Nanobody variants against a FeoA-like domain protein

The target was the ferrous iron transporter FeoA-like domain-containing protein from Actinomycetes.

Target sequence: MNALSLAKAPIGQPLTLVRAEGTPESCRRLSALGIRRGAQVLLMHTTAGGGRVMQVAGSRIALDRSMLGKLFVEPAPCDDDLGGTAA

Starting nanobody, numbered sequentially along its chain: EVQLLESGGGEVQPGGSLRLSCAASGFTVSKYHMSWYRQAPGKQREWVSVILPDGTTNYAESVKGRFTISRDNAKNTLYLQMSSLRAEDTAVYYCAKIYWRGGRWYHRWGQGTLVTVKP

This is the structural model for those sequences.
């Protein structure tokens, strides 16, 4: 199985969200923040208590350990840079 | 213009060491997530290591304890110190600038430097 819990995913590797567990209400709140299937995310650092800060949808969002355990990711594609000009 | 130039690759025996360099121009390395990737023949390019703007580093499990990423901000250069090299470390190593644009993460790649660990 290629999906990895966001609680265990490596900091600094670009990732794609493939599954979110939880109630419909919690999934709606996450989706409103841009945390939805197909979203590209990057873990920035760990906070006290096992939480993590991640960048998604142009924002940095702090998630606690419980929430991280409900989100599953795979490595983001890195095959080519279609906009491989200066940026 | 953004440019990344890797160097330092070569042939080495198992257990040996090499230091890779990535000279960057057109941007400041300390402001971006900088990474090393590698690609063995016939395989997909795989992530090896990252250094974040705040200095945080991380590594793929397969290289943890053997490789060290670092940077020299005065020289605008990224490094990968490799030790205890193994045959499976044979690959072309790529330096990458990782940036966010248009809702996606992008990689800007160097041209790569070949590391061969003789069996």
């Amino acid at each position: 199985m290629n999906a990895l819990s966001l609680a265990k995913a490596p900091i600094g590797q670009p990732l794609t969200l493939v599954r979110a567990e939880g109630t419909p209400e919690s999934c709606r709140r996450l989706s409103a923040l841009g945390i939805r299937r197909g979203a590209q995310v990057l873990l920035m650092h760990t906070t006290a208590g096992g939480g993590r800060v991640m960048q998604v949808a142009g924002s940095r969002i702090a998630l606690d350990r419980s929430m991280l355990g409900k989100l599953f990711v795979e490595p983001a594609p890195c095959d080519d840079d279609l906009g491989g000009t200066a940026a | 213009e953004v440019q990344l130039l890797e160097s330092g690759g070569g042939e080495v025996q198992p257990g040996g060491s090499l230091r890779l360099s990535c000279a960057a121009s057109g941007f400041t390395v300390s402001k971006y997530h900088m990474s090393w990737y590698r690609q063995a023949p016939g395989k997909q390019r795989e992530w090896v290591s990252v250094i974040l703007p705040d200095g945080t580093t991380n590594y793929a499990e397969s290289v943890k304890g053997r490789f060290t990423i670092s940077r020299d901000n005065a020289k605008n250069t990224l490094y990968l110190q490799m030790s205890s090299l193994r045959a499976e470390d044979t690959a072309v190593y790529y330096c990458a600038k990782i940036y966010w644009r248009g809702g996606r993460w992008y990689h800007r790649w160097g041209q790569g430097t070949l590391v061969t660990v003789k069996p």

All structures and effects on binding described here were computed rather than measured, and they may be mistaken.

The first mutant of the starting design, which served as the initial reference, was Arg108Tyr in CDR3. The arginine had only grazed target Gly84 and Thr85. Predicted affinity stayed about the same, and the mutation was not kept. The tyrosine could not be placed reliably, so its contacts were unknown.

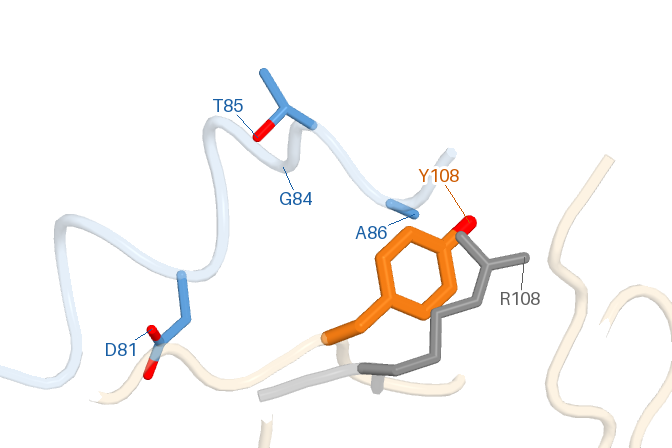
Arg108Tyr, with the old side chain in gray, the new one in orange, and target Asp81, Gly84, Thr85 and Ala86 in blue. In every panel, a dashed line is a polar contact in that particular model; the text counts only contacts that most of the models share.

Asn58Trp replaced a CDR2 asparagine that hydrogen-bonded to the backbone of target Ile11. It was predicted to weaken binding, and the asparagine stayed. The mutant's geometry was uncertain, but a bulky indole probably could not reproduce the bond made by a small amide.

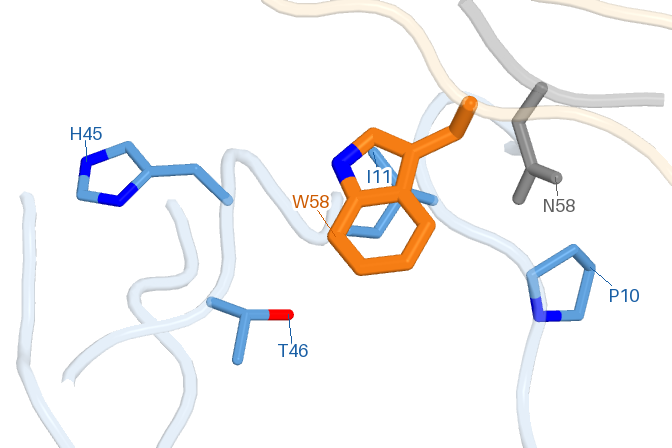
Asn58Trp beside target Pro10, Ile11, His45 and Thr46.

In CDR3, Ile98Pro altered a residue that rested against target Pro14. By the model, this mutant was about as likely to bind as the reference, which was retained. No dependable structure emerged to show how the proline was accommodated.

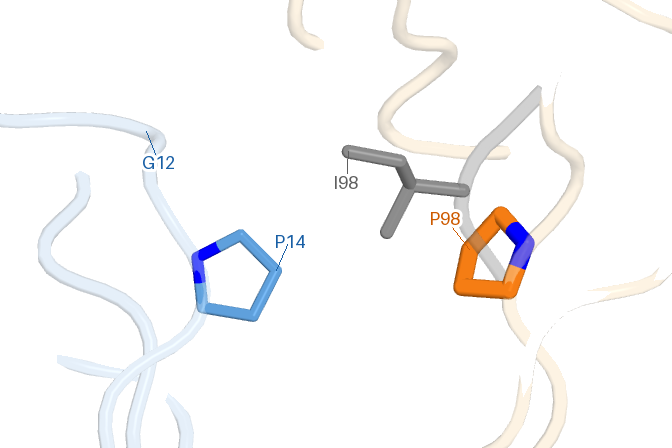
Ile98Pro with target Gly12 and Pro14.

Arg108Leu returned to the arginine at the fringe of target Gly84 and Thr85. The change was computed to be neutral and was set aside. The leucine lay against target Gly84, but a glycine offers little surface to bury, which may be why the contact added nothing evident.

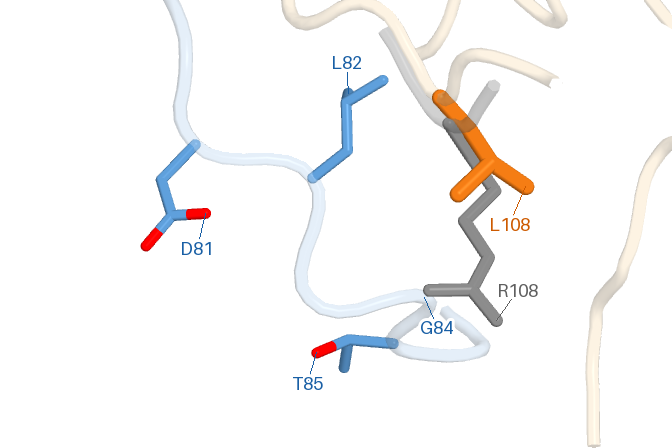
Arg108Leu near target Asp81, Leu82, Gly84 and Thr85.

Tyr106Phe removed the hydroxyl from a CDR3 tyrosine that had no lasting contact with the target. Predicted binding was essentially unchanged, so the reference stood. The phenylalanine met target Asp79, an acidic residue that presumably offered little to a nonpolar ring.

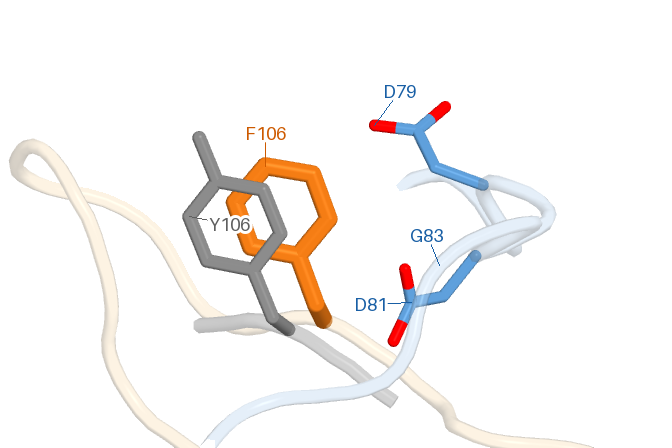
Tyr106Phe alongside target Asp79, Asp81 and Gly83.

Val50Leu lengthened a CDR2 side chain that sat against target Gly12. The mutant was predicted to bind more weakly and was dropped. The leucine's position was unresolved. Packing against glycine brings a side chain close to the target's backbone, so there may have been no room for another carbon.

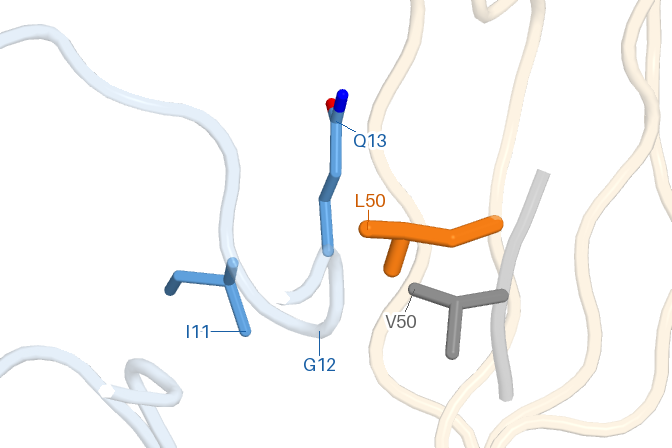
Val50Leu with target Ile11, Gly12 and Gln13.

Ile98Asp put a charge in place of the isoleucine on target Pro14. Predicted affinity hardly moved, and the isoleucine was kept. The aspartate found no regular partner, while binder Trp100 gained contact with target Gln55 and binder Trp105 lost target Gln40 and Gln55. Together with the proline mutant, this suggested that the isoleucine's packing contributed little.

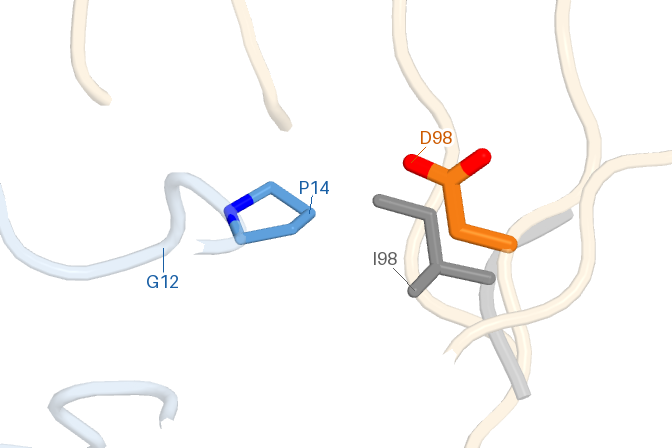
Ile98Asp with target Gly12 and Pro14.

Trp105Phe reduced the size of a CDR3 aromatic that lay across target Pro14, Gln40, Leu42 and Gln55. The mutation was predicted to strengthen binding, and this mutant became the reference. The phenylalanine gave up target Gln55 but kept the other contacts and added Val41, and its backbone hydrogen-bonded to target Gln40. The smaller ring may have let the loop settle more closely against that strand.

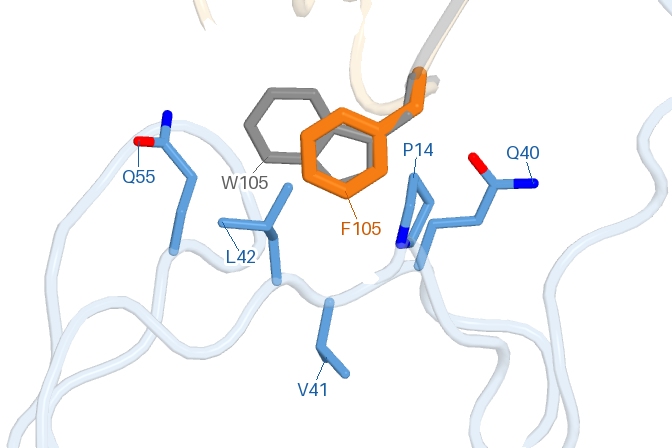
Trp105Phe among target Pro14, Gln40, Val41, Leu42 and Gln55.

On that background, Thr56Arg replaced a CDR2 threonine that made no consistent contact with the target. It was computed to be unfavorable and was not adopted. The arginine reached target His45 without forming a hydrogen bond, and binder Trp100 lost contact with target Val56. In this setting, packing alone may not have repaid the cost of confining a long, charged side chain.

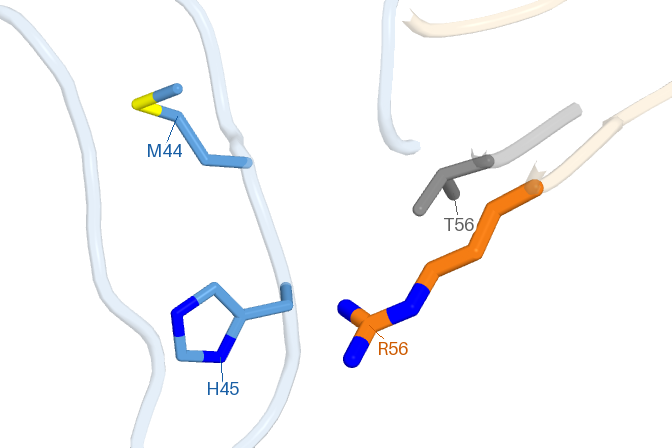
Thr56Arg next to target Met44 and His45.

Tyr106Ile exchanged the unengaged CDR3 tyrosine for a branched aliphatic residue. Predicted affinity increased, and the mutation joined Phe105 in the reference. The isoleucine packed against target Asp80 and Asp81. Its neighbor His107 now touched target Cys78 and hydrogen-bonded to the backbone of target Asp79, although binder Trp100 lost target Val56 and Gly58. Phenylalanine had made no difference on the earlier background, so shape may have mattered more than hydrophobicity. A beta-branched residue favors an extended backbone, which could have aligned CDR3 with the target's C-terminal tail.

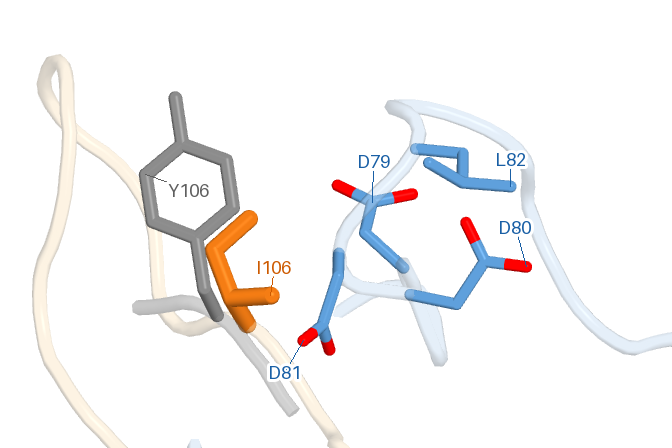
Tyr106Ile along target Asp79, Asp80, Asp81 and Leu82.

Trp100Glu substituted an acid for a CDR3 tryptophan that by then leaned on target Gln40 and Ala57. The mutant was predicted to bind more tightly and took over as the reference. The glutamate packed against target Gln55 and hydrogen-bonded both to that residue and to the backbone of Ala57 and Gly58. Binder Phe105 also gained target Gln55, while binder Ile106 lost target Asp80. A carboxylate readily accepts hydrogen bonds from exposed backbone amides, so it probably complemented this target loop better than the indole had.

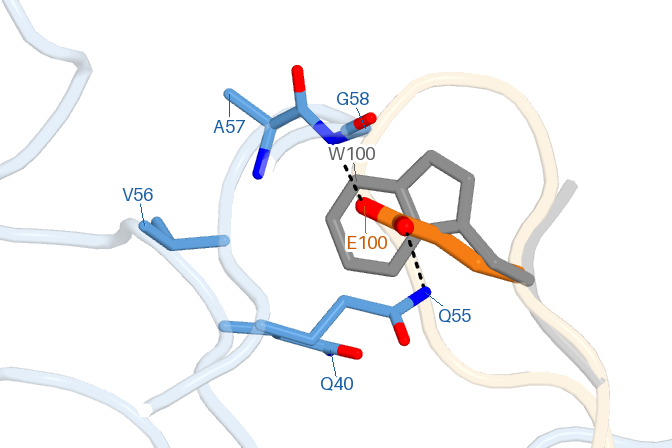
Trp100Glu with target Gln40, Gln55, Val56, Ala57 and Gly58.

The next mutant combined Leu52Phe, Thr56Arg and Phe105Trp. In CDR2, Leu52 had rested on target Met44 and Thr56 had just brushed target Ile11. Binder Phe105 had covered target Pro14, Gln40, Val41, Leu42 and Gln55, with its backbone bonded to Gln40. The combination was computed to be favorable, and all three mutations entered the reference. Phe52 spread over target Ile11, Gly12, Leu42 and Met44, Arg56 hydrogen-bonded to the backbone of target Met44, and Trp105 preserved the contacts of the phenylalanine it replaced. Binder Glu100 added packing against target Ala57, and binder His33 lost target Leu42. This mutant alone could not show which mutation was responsible.

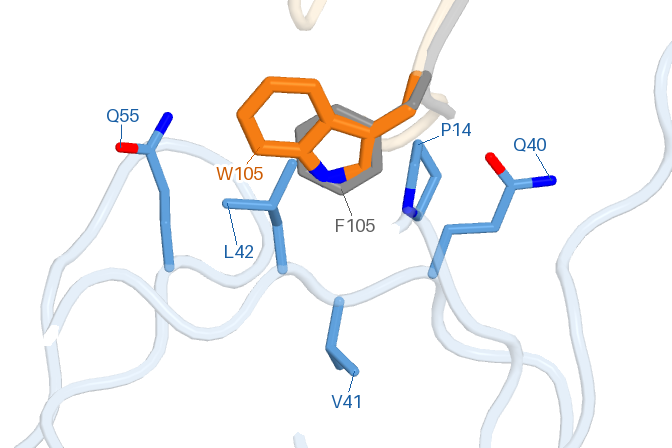
Phe105Trp, one of the three mutations, among target Pro14, Gln40, Val41, Leu42 and Gln55.

Phe52Leu then reversed one of the three, removing the ring that spanned target Ile11, Gly12, Leu42 and Met44. Predicted affinity decreased sharply, and the phenylalanine was retained. The leucine only skimmed target Gly12 and Met44. Binder Trp105 and Trp109 lost target Val41 and Asp80, respectively, while binder Arg56 and His107 picked up target His45 and Cys78. The reversion isolated Phe52 as important in this background, probably because its ring bridged a target loop and strand across a hydrophobic patch too broad for leucine.

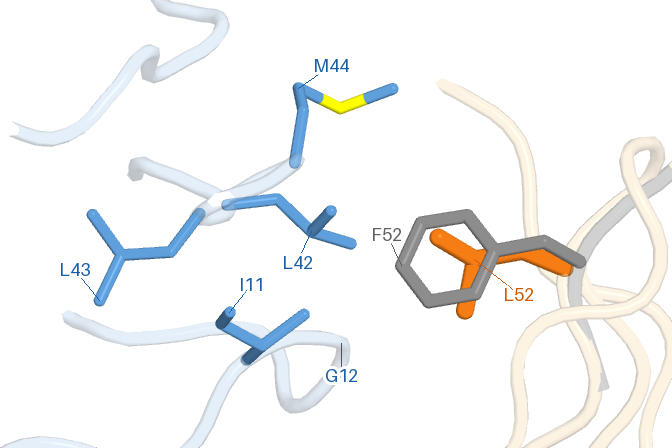
Phe52Leu facing target Ile11, Gly12, Leu42, Leu43 and Met44.

Glu100Gln neutralized the carboxylate that bonded to target Gln55 and to the backbone of Ala57 and Gly58. By the model, this mutant was less likely to bind, and it was discarded. The glutamine held only the bond to target Gln55, though binder His107 gained contact with target Cys78. Since glutamate and glutamine are nearly the same size, the advantage of glutamate seemed to lie in its charge and its bonds to the target's backbone.

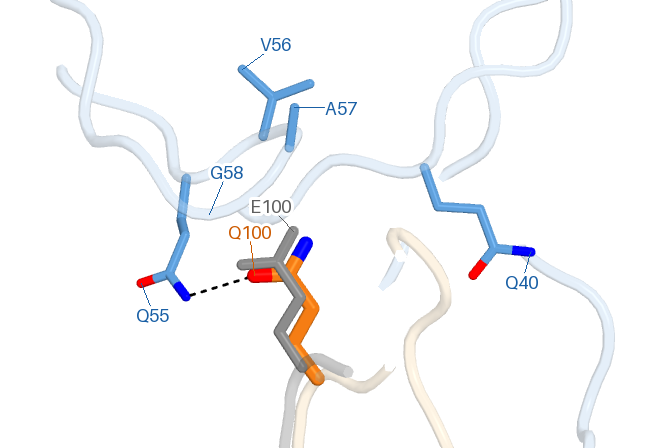
Glu100Gln with target Gln40, Gln55, Val56, Ala57 and Gly58.

Arg56Ser shortened the residue that hydrogen-bonded to the backbone of target Met44. The mutation was predicted to weaken binding, so the arginine remained. The serine made no stable contact, and binder Trp109 lost target Asp80. Arginine had been unfavorable earlier, when it merely lay against target His45, so its value apparently depended on surroundings that let it reach the backbone, perhaps including the nearby binder Phe52.

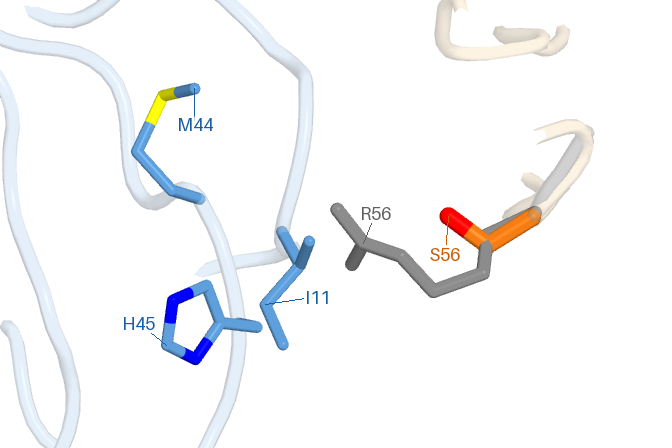
Arg56Ser near target Ile11, Met44 and His45.

His107Val changed a CDR3 residue whose backbone was hydrogen-bonded to that of target Asp81. The mutant was predicted to bind far more weakly and was rejected. The valine lacked that bond and made only glancing contact with target Pro14 and Asp81. Farther away, binder Phe52 lost target Leu42, and binder Glu100 lost both its bond and its packing with target Ala57. Valine has the same backbone groups as histidine, so its side chain probably altered how the loop sat, with effects across the interface.

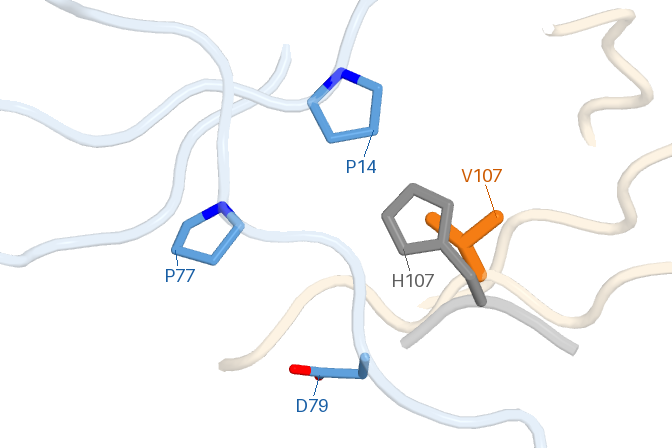
His107Val with target Pro14, Pro77 and Asp79.

Tyr99Asn replaced a CDR3 tyrosine that had no persistent target contact in the reference. The change was computed to be unfavorable, and the tyrosine was kept. The asparagine did not engage the target either, so direct contacts did not explain the result. Binder His33 and Phe52 lost target Met44 and Leu42, respectively, and binder Glu100 lost its bond to target Ala57, hinting that the tyrosine supported the binding surface indirectly.

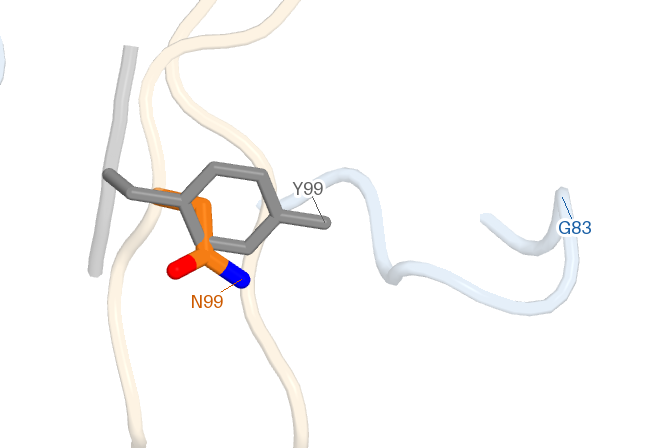
Tyr99Asn with target Gly83.

The best design overall was the reference established by the triple mutant. It differed from the start by Leu52Phe, Thr56Arg, Trp100Glu and Tyr106Ile, with position 105 back at tryptophan. It was predicted to bind far more tightly than the start, and its interface was modelled with confidence.

Final sequence: EVQLLESGGGEVQPGGSLRLSCAASGFTVSKYHMSWYRQAPGKQREWVSVIFPDGRTNYAESVKGRFTISRDNAKNTLYLQMSSLRAEDTAVYYCAKIYERGGRWIHRWGQGTLVTVKP

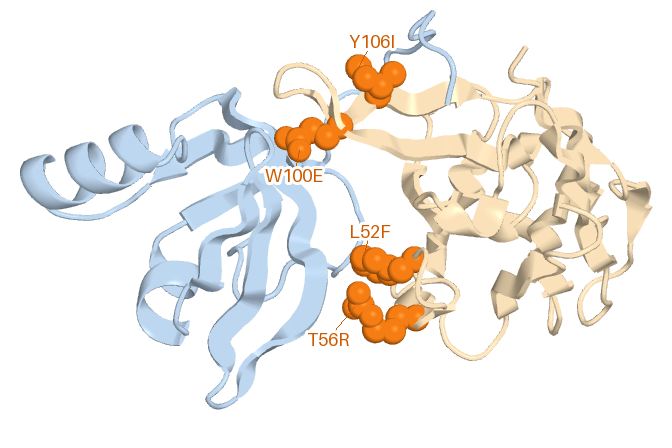
The whole final complex, with the target in pale blue, the binder in pale orange and the side chains that differ from the start as orange spheres.

Against this target, the predictions favored an aromatic ring at binder position 52 to cover target Ile11, Gly12, Leu42 and Met44, and a carboxylate at 100 to bond with target Gln55 and the backbone of Ala57 and Gly58. Along the target's acidic tail they favored isoleucine at binder position 106, followed by a histidine at 107 whose backbone paired with target Asp81. An aromatic at binder position 105 covered target Pro14 and the strand from Gln40 to Leu42. Phenylalanine was preferred there in the only isolated comparison, though tryptophan made the same contacts in the final design. Binder Arg56 was favored only where it bonded to the backbone of target Met44.

The predictions argued against enlarging binder Val50 or Asn58, neutralizing Glu100 or exchanging Tyr99 for a small polar residue, and most strongly against leucine at 52 and valine at 107. Binder positions 98 and 108 tolerated the substitutions tried on the starting design, but gained nothing from them.